Reading a nanobody interface through its mutations

The starting design is a nanobody (VHH) of 124 residues that sits with its CDR2 and CDR3 against the strands and neighboring loops of its target, a cytoplasmic protein from Micrococcales, or possibly one domain of it. All structures and binding outcomes here come from computation, not experiment.

Target sequence: MVSEDPLVTNPDRYSLLFENEFVRVLDYLDAPGDETSPHEHPNSVMITLTAFHRLLQSGDAEREVALPAGIATWLPAQRHAGRNVGETPTHTIFVELKGVAAGAPDAAAIGPQATIT

Starting nanobody: QVQLQESGGGLVQAGGSLRLSCATSTHLDSNYVMAWFRQAPGKEREFVAVLYLRGSITDYANSVKNRFTISRDNAKNTVYLQMNSLKPEDTAVYYCAAGGIFIRSRLSEEYDNWGQGTQVTVSS

Predicted starting complex, target first:
Amino acid sequence: MVSEDPLVTNPDRYSLLFENEFVRVLDYLDAPGDETSPHEHPNSVMITLTAFHRLLQSGDAEREVALPAGIATWLPAQRHAGRNVGETPTHTIFVELKGVAAGAPDAAAIGPQATIT
Amino acid sequence: QVQLQESGGGLVQAGGSLRLSCATSTHLDSNYVMAWFRQAPGKEREFVAVLYLRGSITDYANSVKNRFTISRDNAKNTVYLQMNSLKPEDTAVYYCAAGGIFIRSRLSEEYDNWGQGTQVTVSS
């Protein structure tokens, strides 16, 4: 396999909701304490349906991400693994971009862009 | 349209238990979440518990954690709320709700299918 597709690496966490030639839309759902195996995301829009607290890892680097429900943010293309370190489920939607817009994994990127305030 | 019917409410002494049932008119698959909300007189409807049918994942309001358990019997198209160690502040009309996977599950206004409610009264 050339890439680590979330649907292949973490089929019990990610589900396919919709796909066309421009985007693929995934649903992610877990419970407190759940973990993912390393996987790659293309550039995508991430939409939160629950408030959550996660620890993301890429290689030796880590980042803690806590977000409220009901926001949209940008997830740069990246390879990571994660763990739900909060007290609520993580429930997010990813609108993955295809083609040139999908980008390439950025080794420095861990998690979504900074929250817009 | 999915129709929901609650049952199992009643009068119970503080410290007691009740099990509420919510029957659905049709089988609901992993595209749904099911929840319980409650409303006491003069108060807003508040989130109690949710069951994500995908993966049987649950979430609870802090006020009911470790006392209430939401569960499902797929064979009977029924979702349950087991309520233990009941307190007078649990007195309310309890509502069952169902919504699609794309909702914010703690927000009552995002659910589009509701039961009629069942009264739970906890006396001292």

Numbering runs sequentially along each chain, not by an antibody scheme. In the binder's CDR2, Y52 rests on target L29 and H91, while R54 hydrogen-bonds to S15, forms a salt bridge with D27 and leans on D27 and L29. Binder I57 covers target L29, D30, A31 and P89, D59 also meets P89, and framework K65 pairs with target E87. In CDR3, I101 lies against target H91, F102 against L17 and I93, and R104 against L49 and A69. Each candidate is a mutation of the incumbent, the best design so far.

Is T58F deleterious to binding? No, it is predicted to be neutral, and the incumbent stays. Threonine and phenylalanine at this CDR2 position both only graze target P89, so the larger ring seems to find little to grip. Elsewhere, binder R54 stops leaning on target D27.

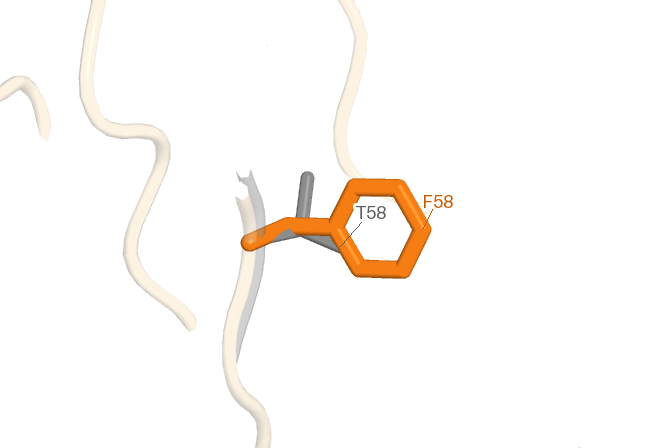
T58F, with no target residue near enough to draw; in the close-ups the old side chain is gray, the new one orange and target residues blue. In every panel, a dashed line is a polar contact in that particular model; the text goes by what most predictions agree on, which may be fewer bonds.

Is it true that the Y52R candidate and the incumbent bind about equally? No, the candidate is predicted to bind far worse. Tyrosine lies against target strand residues L29 and H91, whereas with arginine the nanobody cannot be placed reliably. A flexible, charged chain is probably a poor substitute for a ring beside a leucine.

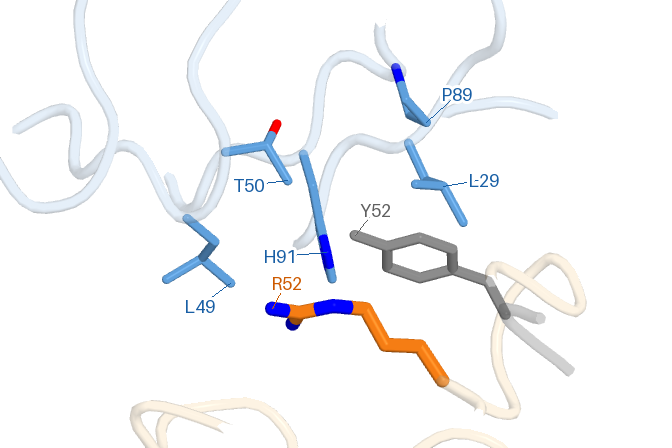
Y52R with target L29, L49, T50, P89 and H91.

Could D59E weaken the interaction? Yes, the prediction is weaker binding. The CDR2 aspartate rests on target loop residue P89, and the glutamate candidate has no dependable binding arrangement. Since the charge is unchanged, the extra length may be the difficulty.

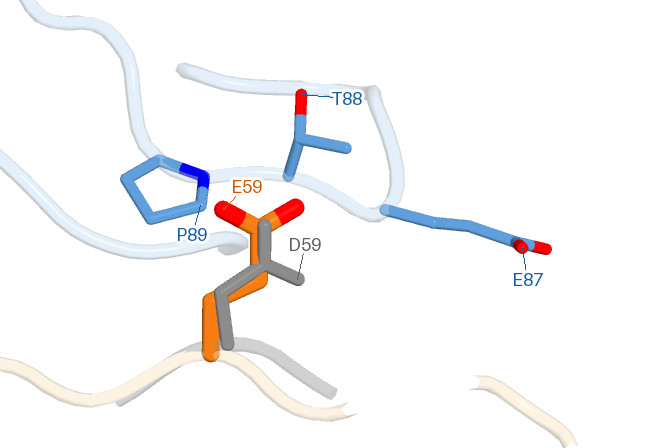
D59E with target E87, T88 and P89.

Does R54V harm binding? No, the modelled effect is neutral, and the incumbent remains. Valine gives up arginine's bonds to target S15 and D27 and its contact with L29, and touches I71 instead. The nanobody now sits differently, so the tie does not show that arginine is dispensable in the original arrangement.

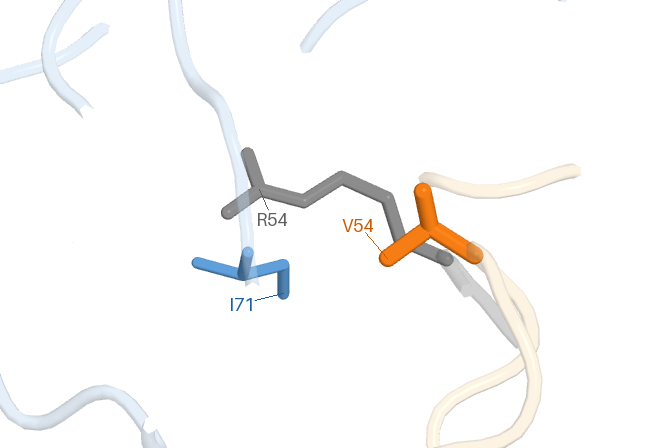
R54V with target I71, the old binder laid onto the new pose.

Would the D59L candidate match the incumbent? No, its computed binding is far worse. Leucine might seem a natural partner for target P89, but no reliable complex emerges. Together with the glutamate result, this suggests that the position suits a short, polar side chain.

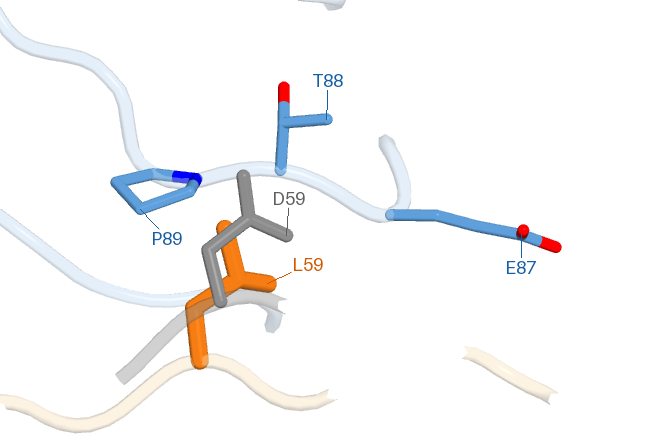
D59L with target E87, T88 and P89.

Could I57T loosen the nanobody's hold? Yes, a large loss is predicted. This CDR2 isoleucine spans target L29, D30, A31 and P89, and with threonine the placement becomes uncertain. Threonine keeps the branched shape but is smaller and more polar, so it probably covers this largely nonpolar patch poorly.

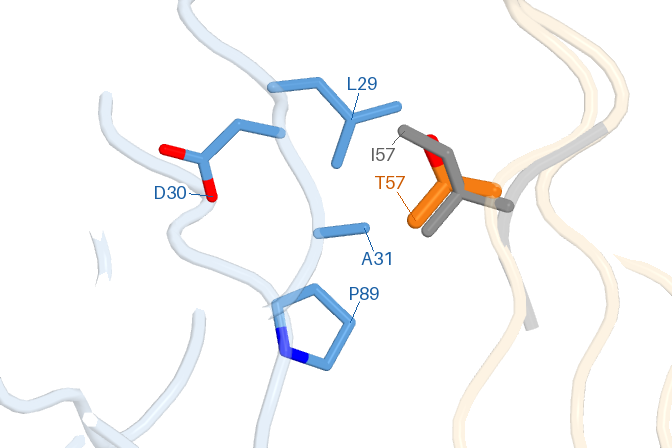
I57T with target L29, D30, A31 and P89.

Is S105R detrimental? Yes, and strongly so in the prediction. The CDR3 serine only brushes target loop residues L49 and T50, yet arginine leaves no trustworthy complex. Such light contacts do not explain the loss, though there may be no room for a long, charged side chain.

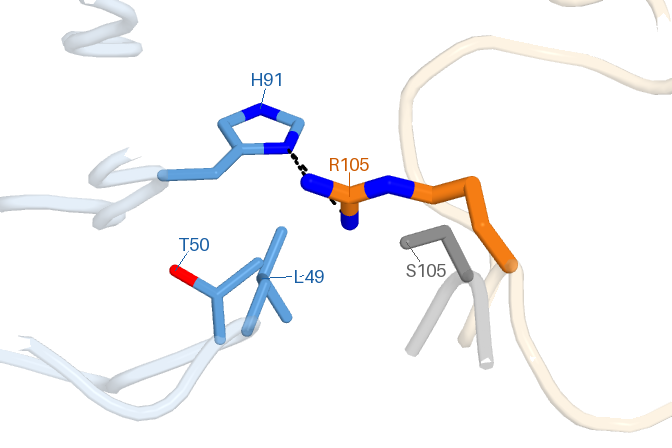
S105R with target L49, T50 and H91.

True or false: D59F leaves binding about where it is? False; binding is expected to be far worse. With a ring replacing the aspartate beside target P89, the nanobody again finds no convincing position. Glutamate, leucine and phenylalanine are all larger than aspartate, and the two hydrophobic ones fare worst, so both size and polarity may matter.

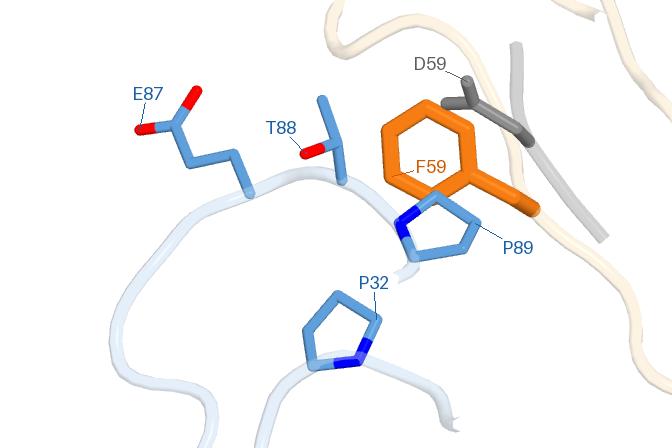
D59F with target P32, E87, T88 and P89.

Might R104K weaken the interaction? Yes, predicted binding falls. The CDR3 arginine lies along target L49 and A69, while the lysine candidate cannot be positioned with confidence. Both are positive, so arginine's reach or its flat guanidinium group may be what suits this surface.

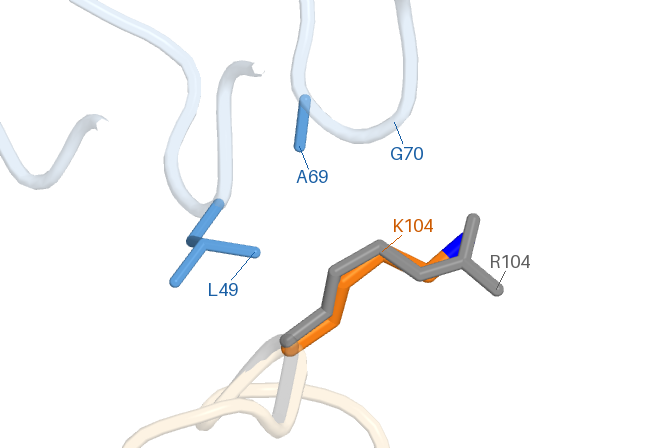
R104K with target L49, A69 and G70.

Is Y52F deleterious? No, it is predicted to be advantageous, and it becomes the incumbent. Phenylalanine keeps the ring against target L29 and H91, although binder R54 no longer leans on D27. The contacts reveal no clear gain, but the tyrosine hydroxyl may be a burden in a spot that prefers a nonpolar ring.

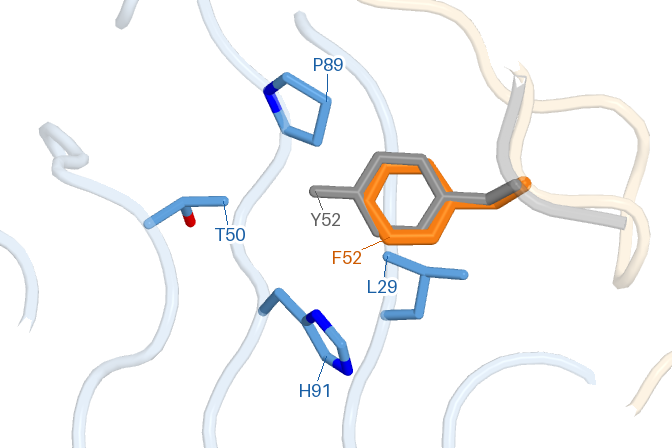
Y52F with target L29, T50, P89 and H91.

Does the I101N candidate bind about as well as this new incumbent? Yes, the two are modelled as roughly equal, so the mutation is not kept. In this background, isoleucine and asparagine alike only skim target D27, L49 and H91, suggesting that this CDR3 side chain contributes little. Binder R54 regains its close contact with D27 and adds a hydrogen bond to that residue's backbone, without a clear benefit.

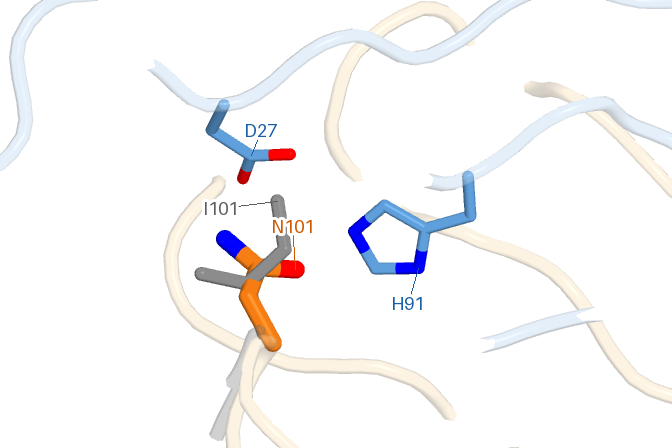
I101N with target D27 and H91.

Could F102H weaken the interaction? That is unlikely: it is predicted to strengthen it, and it joins Y52F in the incumbent. Phenylalanine touches target L17 and I93. Histidine keeps L17, gives up I93, and both rests on and hydrogen-bonds to D27. A polar ring plausibly suits this spot because it can serve a leucine and an aspartate at once.

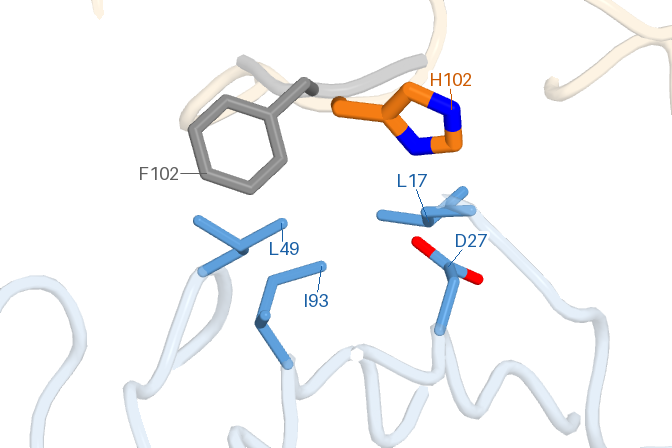
F102H with target L17, D27, L49 and I93.

Does S108P hurt binding? No, the computed outcome is neutral, and the incumbent is unchanged. Neither serine nor proline at this CDR3 position keeps in contact with the target, and the loop appears to tolerate proline's stiffer backbone.

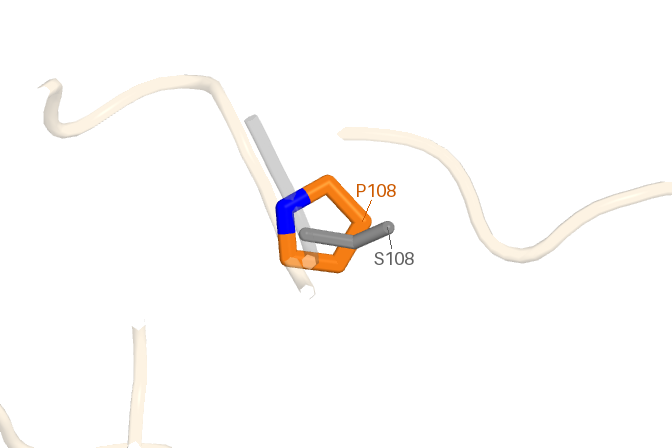
S108P, with no target residue near enough to draw.

Is it true that R54N binds much like the incumbent? No, it is predicted to bind far worse. Arginine hydrogen-bonds to target S15, pairs with D27 and leans on L29, whereas asparagine yields no reliable arrangement. The shorter, neutral amide probably cannot do all of that. Valine tied in an earlier background, but with the nanobody repositioned, so arginine appears important to this particular way of binding.

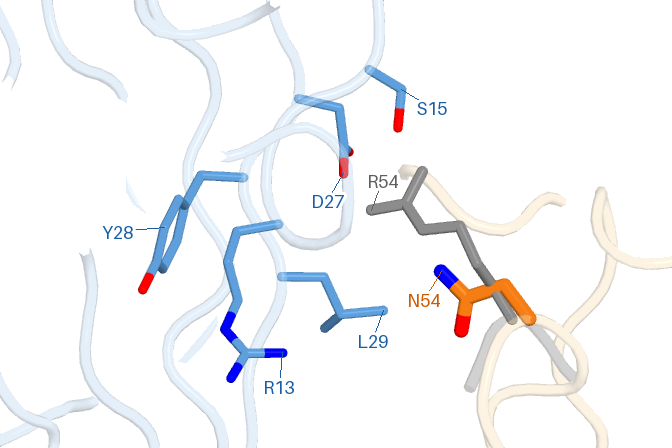
R54N with target R13, S15, D27, Y28 and L29, the variant laid onto the earlier design's pose.

Could F52M reduce binding? Yes, it is expected to, and phenylalanine stays. In the incumbent the ring touches target L29, P89 and H91. Methionine keeps L29 and P89 but loses H91, which binder I101 now contacts. Across tyrosine, arginine, phenylalanine and methionine, the results suggest that this position favors a flat ring as well as nonpolar character.

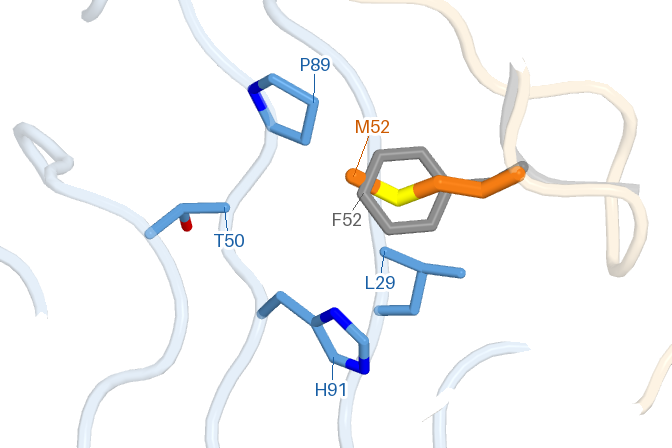
F52M with target L29, T50, P89 and H91.

Is I101A deleterious? No, it improves predicted binding and is carried forward. Isoleucine only grazes target L29 and H91, whereas with alanine the binder's backbone hydrogen-bonds to H91. Binder R54 also gains a hydrogen bond to the backbone of target R13. Removing bulk may let the loop settle closer, which the larger asparagine perhaps could not allow, although it was tried before F102H.

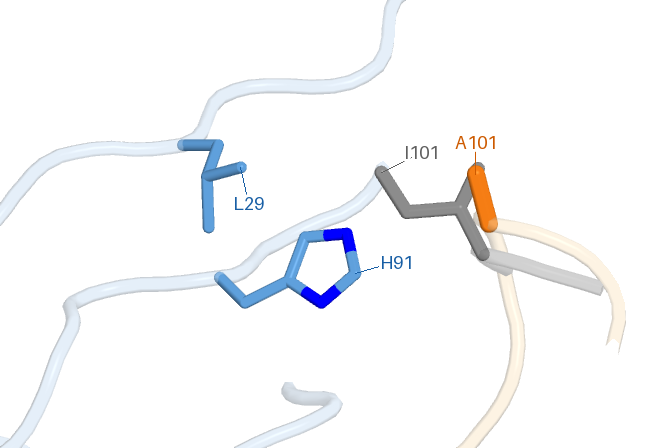
I101A with target L29 and H91.

The best design overall is Y52F/I101A/F102H. It is predicted to bind far better than the start, with moderate confidence in the modelled interface.

Final nanobody: QVQLQESGGGLVQAGGSLRLSCATSTHLDSNYVMAWFRQAPGKEREFVAVLFLRGSITDYANSVKNRFTISRDNAKNTVYLQMNSLKPEDTAVYYCAAGGAHIRSRLSEEYDNWGQGTQVTVSS

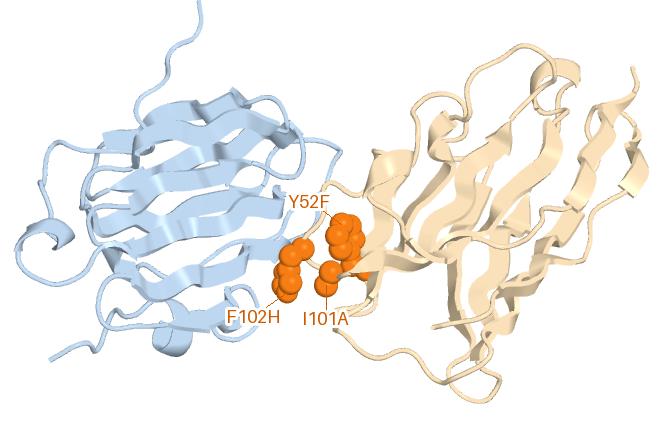
The whole final complex, with the target pale blue, the binder pale orange and side chains that differ from the start as orange spheres.

For this target, the predictions favor nonpolar cover around L29, supplied by a phenylalanine ring at binder position 52 that also meets H91, and an isoleucine at 57 that extends to P89. Target D27 is best served by arginine at 54, which also bonds to S15 and the backbone of R13, and by histidine at 102, which also rests on L17. A small alanine is favored at 101, where the backbone bonds to target H91. Aspartate at 59 beside target P89 and arginine at 104 against L49 are worth keeping, while framework K65 retains its salt bridge to target E87 but is untested.

The predictions argue against flexible chains at binder position 52, asparagine at 54, threonine at 57, larger side chains at 59, lysine at 104 and arginine at 105. Positions 58 and 108 accept the mutations tried but show no predicted gain.